User: The target is an SprT-like domain-containing protein from a Euryarchaeota archaeon.

Target sequence: METNNFEILNKSISKVLKVMATIEFFTENDIEELKGLKVGFLRKNSVYRHGVTRFLPTNKWNSSKANPSCVRVVDIHPVLLKNEWEIYREIIIYHEFIHCLGYIRHDKIFYSIEAMWPTISQKKLLGQKFMNYLKLKNSKWKWKCPKCNIYVLRQKKSSGRYICRKCNFKLVDEFLR

Starting binder: QRRRLPGEILYSMHMGIRAVRRRRNGRMVPVLVLDDDVLLIPADGNEETRSPSDDLDEDDRELLEQLVREAQ

The predicted pose of the binder on its target:
């Protein structure tokens, strides 16, 4: 992932901020503060985490409440930069920006703000598709329950340390490639 | 891209992993569930066997550790 990736990311951020400016909930100050955020990328092998907001330690804050000035960096999954993920990429960026504005917990308030995003109804489906895409590209192992045959796709073998939720049997590693 | 500061506070967009509480050795402890079907045996940082996080990519490992802390 090269310097071009930051150009694509910053273009997406500008679009998200433009849409947020049309949503009554957000003030001009909110938008201005978000423009100053540092941005970056997760490791490409991440499967379950698609974005993260990283706040500085609280002893470095100049306020008792989380706000954009307390954010060290927002990282998103680099695979999200592919054109086919544009809608989901924007949902992820918006989700993290809500955290940056101080809405920390995934509670009713957080989700009510998240729901203001125009394409939010696609979040669940696109997120599942994205995670499945990552699993199909990155997985080398199947961790399989010998009793009920459910499995998960993983990058590394389990070595017998994990169990089937339903059966409580230890999972068996099956090499895929 | 993956550098952490000591004391850094994380909030993540994630999918397919969550913490549930299960009784183990007489107390309720957080246990992670992958894809609704797989329980991760809780990590023991001092145990001879490898931690579950050692078998995950760094970002997923960091997420797992975050979720365990939040579930306590």

Expert: All structures and binding effects here come from computation rather than measurement.

User: The first mutant changes binder aspartate 59 to tryptophan. Asp59 touches target Leu42, hydrogen-bonds to Arg43's backbone and forms salt bridges with Arg49 and Arg54. What happens?

Expert: It scores level with the starting sequence, which remains the parent. Trp59 loses the salt bridges but lies against target Arg43 and Arg49, with a backbone hydrogen bond to the latter. Ring stacking against arginine may offset the lost charge.

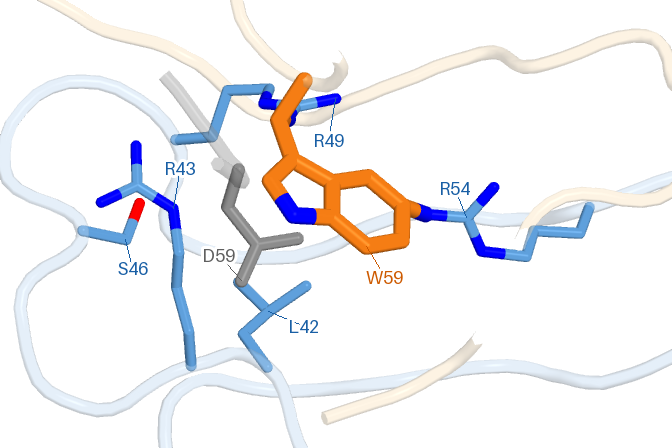
Aspartate 59 to tryptophan near target Arg43, Arg49 and Arg54, with the old side chain gray, the new one orange and target residues blue. Each close-up shows one of several predicted models, with close polar atoms joined by dashes; the discussion ignores those that don't recur across predictions.

User: What about isoleucine 41 to arginine? Ile41 rests on target Ile163.

Expert: This scores above the parent sequence and replaces it. Arg41 still touches target Ile163, now pairs with its backbone and hydrogen-bonds to Asn168. Arginine's greasy stem and polar tip can serve both neighbors, which probably outweighs repulsion from target Arg165.

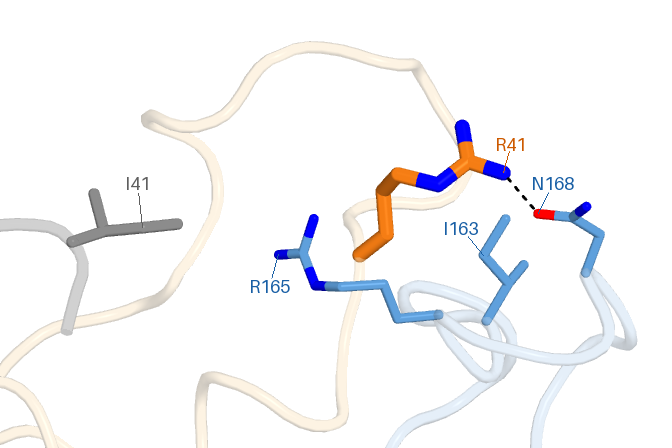
Isoleucine 41 to arginine near target Ile163, Arg165 and Asn168, with the old binder overlaid on the new pose.

User: And isoleucine 17 to arginine, where Ile17 leans on target Tyr48?

Expert: The mutant scores far below the parent sequence. Arg17 still touches Tyr48, so that contact doesn't explain the drop. A positive charge may be unwelcome facing this arginine-rich surface.

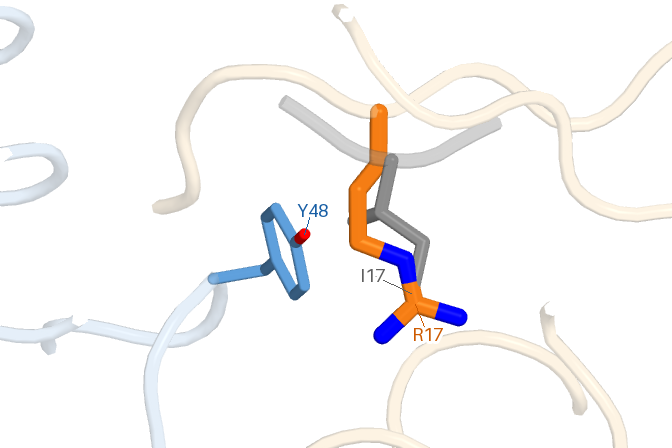
Isoleucine 17 to arginine beside target Tyr48.

User: Binder Leu5 lies against target Arg72. How does leucine 5 to alanine fare?

Expert: The score hardly moves, and the parent sequence stays. Ala5 has no lasting target contact, suggesting that the leucine contributes little.

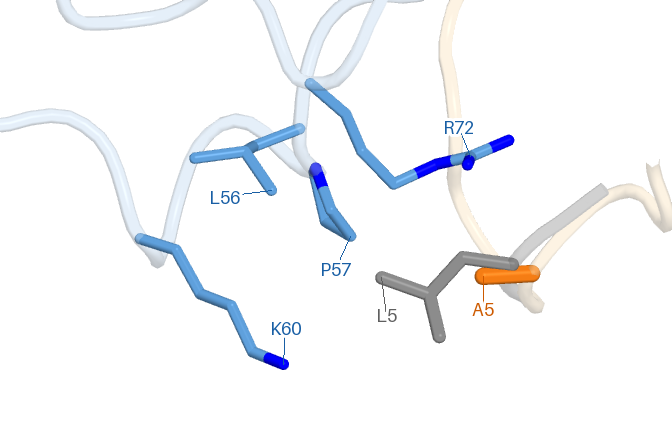
Leucine 5 to alanine near target Leu56, Pro57 and Arg72.

User: Next is serine 12 to proline. Ser12 sits in the binder's first strand, touching target Arg49 and Val52.

Expert: That scores below the parent sequence. Pro12 keeps the Arg49 contact but loses Val52. Proline lacks a backbone NH and fits strands poorly, so it likely strains a segment that pairs with the target's backbone.

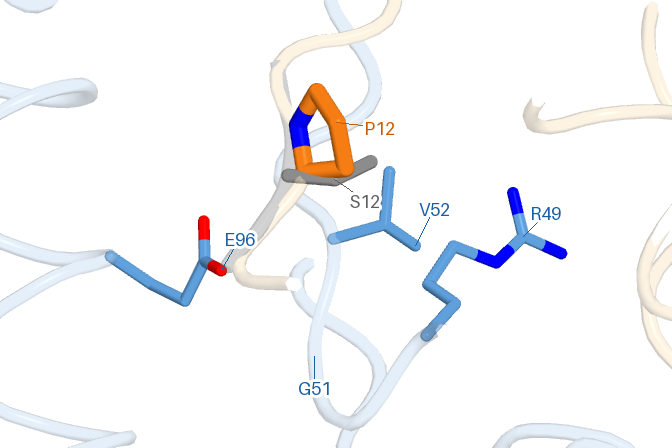
Serine 12 to proline near target Arg49, Gly51 and Val52.

User: What does leucine 63 to tyrosine do? Leu63, in the binder's second helix, nestles against target Tyr48 and Arg49.

Expert: It scores below the parent sequence. Tyr63 loses Tyr48 and only grazes Arg49. The longer, rigid ring apparently cannot settle where leucine fits.

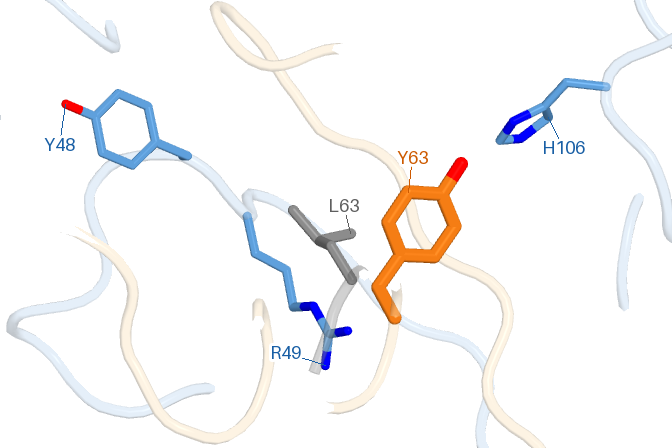
Leucine 63 to tyrosine near target Tyr48, Arg49 and His106.

User: This mutant combines glycine 16 to aspartate, isoleucine 17 to phenylalanine, aspartate 36 to glutamate and leucine 40 to glutamine. On the target, Gly16 brushes Tyr48 and Met131, Ile17 touches Tyr48, Asp36 pairs with Lys135 and Arg154, and Leu40 meets Trp143, Val152 and Tyr162.

Expert: Together they score far below the parent sequence. Phe17 keeps its contact, and Glu36 keeps its salt bridges while adding a hydrogen bond to target Tyr48. Asp16 makes no stable contact, and Gln40 loses target Trp143. Losing glycine's flexibility or putting an amide on a hydrophobic patch could be costly, but neither is isolated.

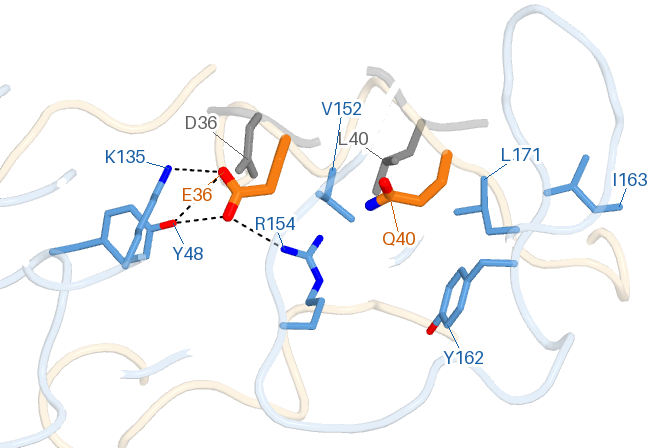
Leucine 40 to glutamine and aspartate 36 to glutamate near target Lys135, Val152, Arg154 and Tyr162.

User: How about alanine 43 to proline? This loop residue touches target Arg161 and hydrogen-bonds to its backbone.

Expert: It scores about even with the parent sequence, which is kept. Pro43 gives up the hydrogen bond but touches both Arg161 and Ile163 of the target, plausibly a fair trade.

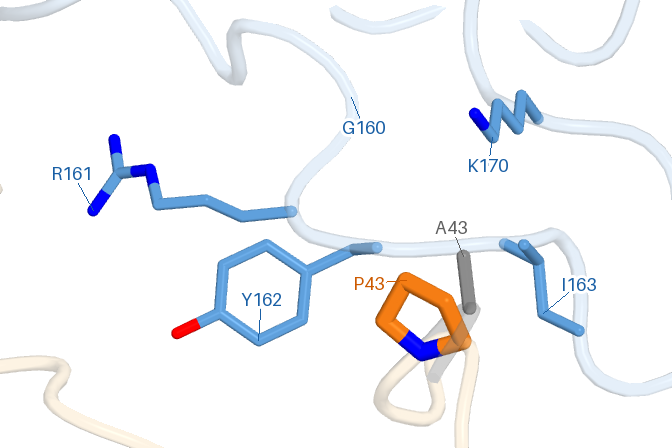
Alanine 43 to proline near target Arg161 and Ile163.

User: Now take serine 12 to phenylalanine, methionine 13 to proline, methionine 15 to phenylalanine and glutamate 62 to aspartate. Ser12 touches target Arg49 and Val52. Met13 pairs with the backbone of target His50 and Gly51 and sits among Tyr88, Ile92, His95 and Lys123. Met15 bonds to target Tyr48's backbone and touches His50, Gly127 and Met131, while Glu62 bridges to target Arg49 and Arg54.

Expert: This one scores far below the parent sequence, and the binder shifts position. Phe12 and Pro13 have no stable contacts, Phe15 touches only target Tyr48, and Asp62 scarcely reaches Arg49. Disrupted backbone pairing is a likely cause, though the blame cannot be divided.

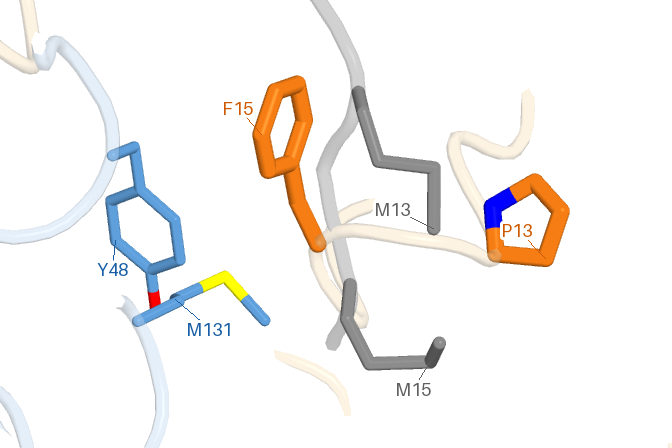
Methionine 13 to proline and methionine 15 to phenylalanine near target Tyr48 and Met131, with the old binder overlaid on the new pose.

User: What about glycine 16 to tryptophan alone? This loop glycine only skims target Tyr48 and Met131.

Expert: The result is a score far below the parent sequence. Trp16 reaches target Lys124, Gln128 and Met131, but binder Met15 loses its backbone bond to Tyr48. The loop may need a shape that glycine adopts most easily, which would also fit the aspartate mutant.

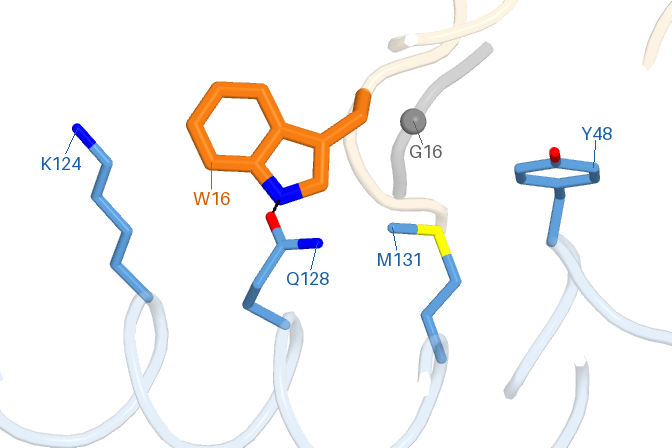
Glycine 16 to tryptophan near target Tyr48, Lys124, Gln128 and Met131.

User: Another mutant has leucine 10 to threonine, aspartate 59 to glutamate, glutamine 66 to glutamate and alanine 71 to valine. Leu10 touches target Val52 and Arg54, Asp59 bridges to Arg49 and Arg54, Gln66 grazes His106, and Ala71 has no steady partner.

Expert: It scores above the parent sequence, and all four changes carry forward. Thr10 keeps leucine's contacts, and Val71 stays off the target. The longer Glu59 adds a salt bridge to target Arg43, and Glu66 forms one with Arg49. Better charge matching with this arginine cluster is a plausible reason, though no single change can be credited.

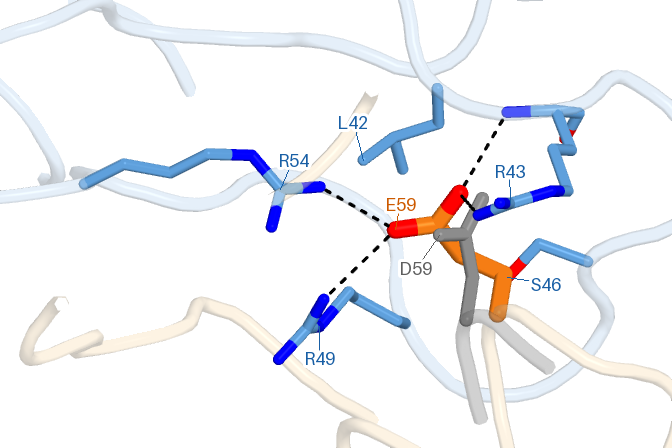
Aspartate 59 to glutamate near target Arg43, Arg49 and Arg54.

User: How does isoleucine 17 to arginine do in this new parent sequence? Ile17 still rests on target Tyr48.

Expert: Again it scores below its parent, though less steeply. Arg17 retains Tyr48, while binder Asp60 loses its packing against target Ser46 and Val47. The repeated drop suggests isoleucine suits this spot better, perhaps by supporting the binder's own fold.

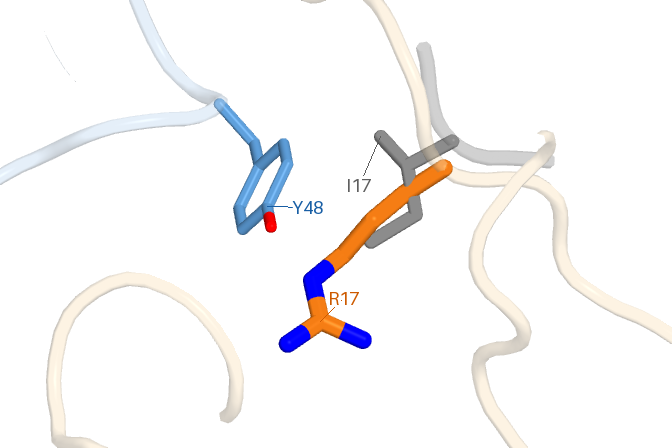
Isoleucine 17 to arginine next to target Tyr48.

User: And alanine 19 to leucine, at a strand position with no regular target contact?

Expert: Its score matches the parent sequence closely, so it isn't adopted. Leu19 makes no lasting contact either, which probably explains the indifference.

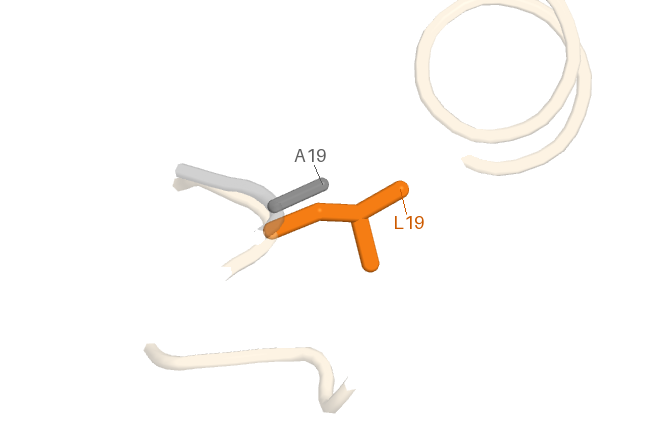
Alanine 19 to leucine, with no target residue near enough to draw.

User: What happens with methionine 13 to arginine? Met13 sits among target Tyr88, Ile92, His95 and Lys123, and its backbone bonds to His50, Gly51 and Glu96.

Expert: The mutant scores on a par with the parent sequence, and methionine stays. Arg13 preserves the backbone bonds and most of the packing, and hydrogen-bonds to target Tyr88. Its long stem seems to stand in for methionine, with the new bond perhaps balancing repulsion from Lys123.

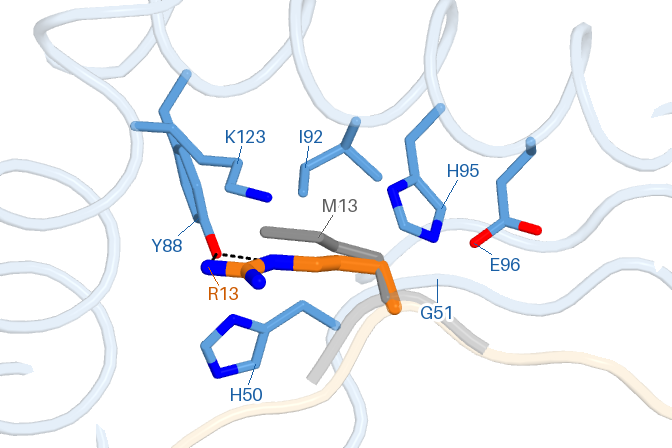
Methionine 13 to arginine among target Tyr88, Ile92, His95 and Lys123.

User: Consider arginine 2 to proline, leucine 34 to lysine, glutamate 62 to tryptophan and leucine 63 to tyrosine. On the target, Arg2 brushes Arg72, Leu34 touches Tyr48 and Arg154, Glu62 bridges to Arg43, Arg49 and Arg54, and Leu63 meets Tyr48 and Arg49.

Expert: The combination scores far below the parent sequence. Pro2 and Trp62 hold no target contacts, and Lys34 puts a positive charge beside target Arg154. Tyr63 hydrogen-bonds to target Ser46 but again loses Tyr48. That change is already unfavorable alone, and the lost salt bridges and added repulsion probably compound it.

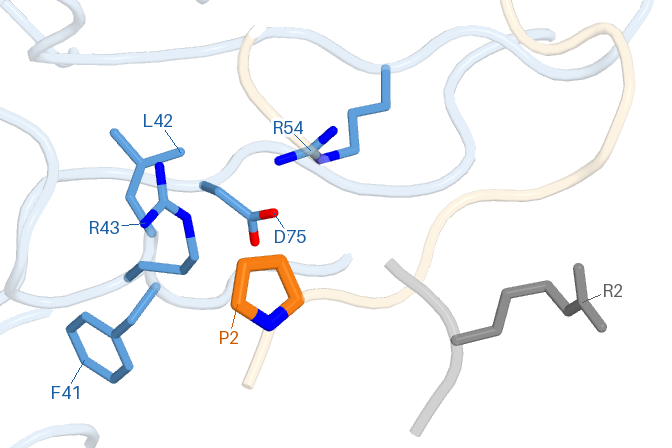
Arginine 2 to proline near target Phe41, Leu42, Arg43 and Arg54, with the old binder overlaid on the new pose.

User: What of serine 12 to aspartate, methionine 13 to alanine, glutamate 59 to aspartate and valine 68 to leucine? Ser12 hydrogen-bonds to target Arg49 and His106, Met13 occupies the pocket by Tyr88, Glu59 bridges to the arginine cluster, and Val68 has no steady contact.

Expert: This scores below the parent sequence. Asp12 gains a salt bridge to target Arg49, and Leu68 stays clear of the target. Ala13 keeps its backbone bonds but no longer reaches target Tyr88 or Lys123, while Asp59 loses the Arg43 salt bridge. Either shortening could be responsible.

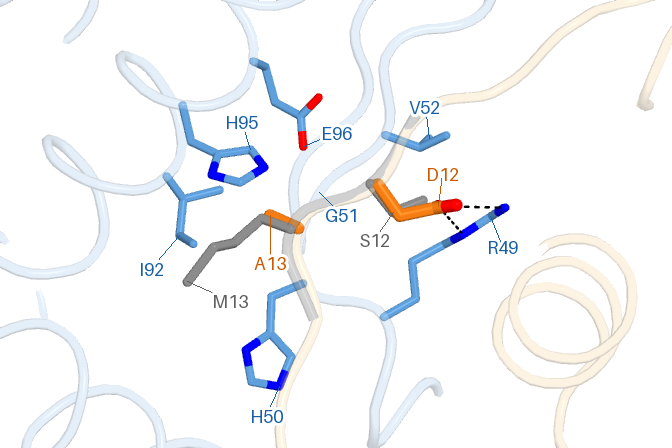
Methionine 13 to alanine and serine 12 to aspartate near target Arg49, Ile92 and His95.

User: Suppose methionine 13 to arginine comes with aspartate 36 to serine, aspartate 37 to leucine and aspartate 57 to glutamate. Met13 sits in its pocket, Asp36 pairs with target Lys135 and Arg154, Asp37 with Arg154, and Asp57 contacts Asn45 and Gln155.

Expert: That mutant scores far below the parent sequence, with a shifted pose. Arg13 behaves as it does alone, where it is neutral, so suspicion falls on the others. Ser36 and Leu37 lose their salt bridges, although Leu37 settles against target Ile150, Val152 and Leu171. Glu57 moves to target Lys156. Leaving Lys135 and Arg154 without these acidic partners is a plausible cost.

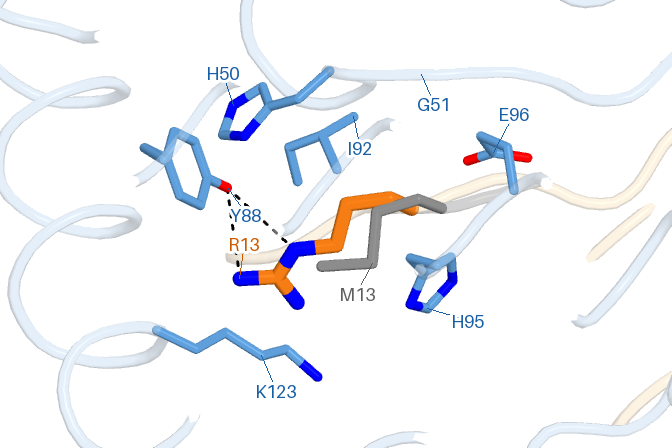
Methionine 13 to arginine near target Tyr88, His95, Glu96 and Lys123.

User: And aspartate 37 to glutamate by itself? Asp37 forms a salt bridge with target Arg154.

Expert: It scores much like the parent sequence, which stands. Glu37 only brushes target Arg154 and Arg165. This salt bridge therefore looks dispensable, at least while the negative charge and binder Asp36 remain.

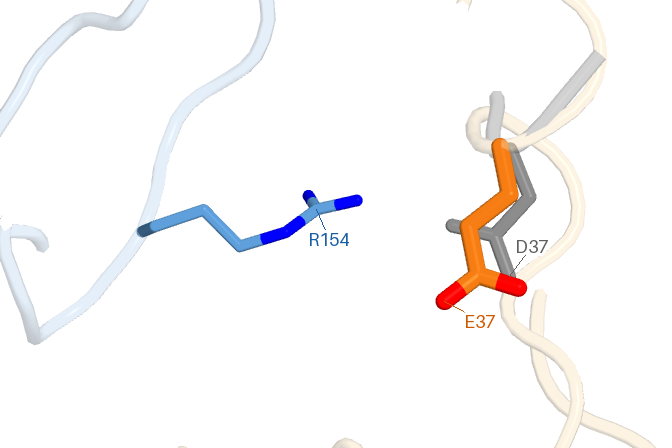
Aspartate 37 to glutamate near target Arg154.

User: Which design comes out best, and what does this target want?

Expert: The best carries isoleucine 41 to arginine, leucine 10 to threonine, aspartate 59 to glutamate, glutamine 66 to glutamate and alanine 71 to valine. It scores far above the start, with a confidently predicted interface.

Final binder: QRRRLPGEITYSMHMGIRAVRRRRNGRMVPVLVLDDDVLLRPADGNEETRSPSDDLDEEDRELLEELVREVQ

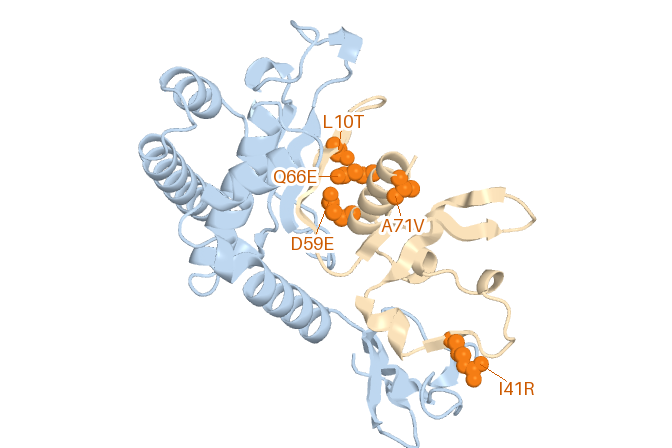
The final complex, with the target pale blue, the binder pale orange and side chains that differ from the start as orange spheres.

The predictions favor backbone pairing in two places: binder residues 9 to 15 along target Tyr48 to Phe55, and binder residues 39 to 43 along target Arg161 to Arg165. The first stretch appears to want a long side chain at 13, either methionine or arginine, followed by a loop with Gly16. In the second, hydrophobic Leu40 covers target Trp143 and Val152, and Arg41 offers both packing and a hydrogen bond.

They also favor acidic side chains facing the target's basic patches: glutamates at binder 59, 62 and 66 toward Arg43, Arg49 and Arg54, and Asp36 toward Lys135 and Arg154. Binder Ile17, Leu34 and Leu63 supply aliphatic packing around target Tyr48, while positions 5, 19 and 43 tolerate the changes tried.

The changes to avoid are proline in the first strand, bulk at 16, arginine at 17 and tyrosine at 63. Removing the acids at 36 or 62 also looks risky, although that evidence comes only from combined changes.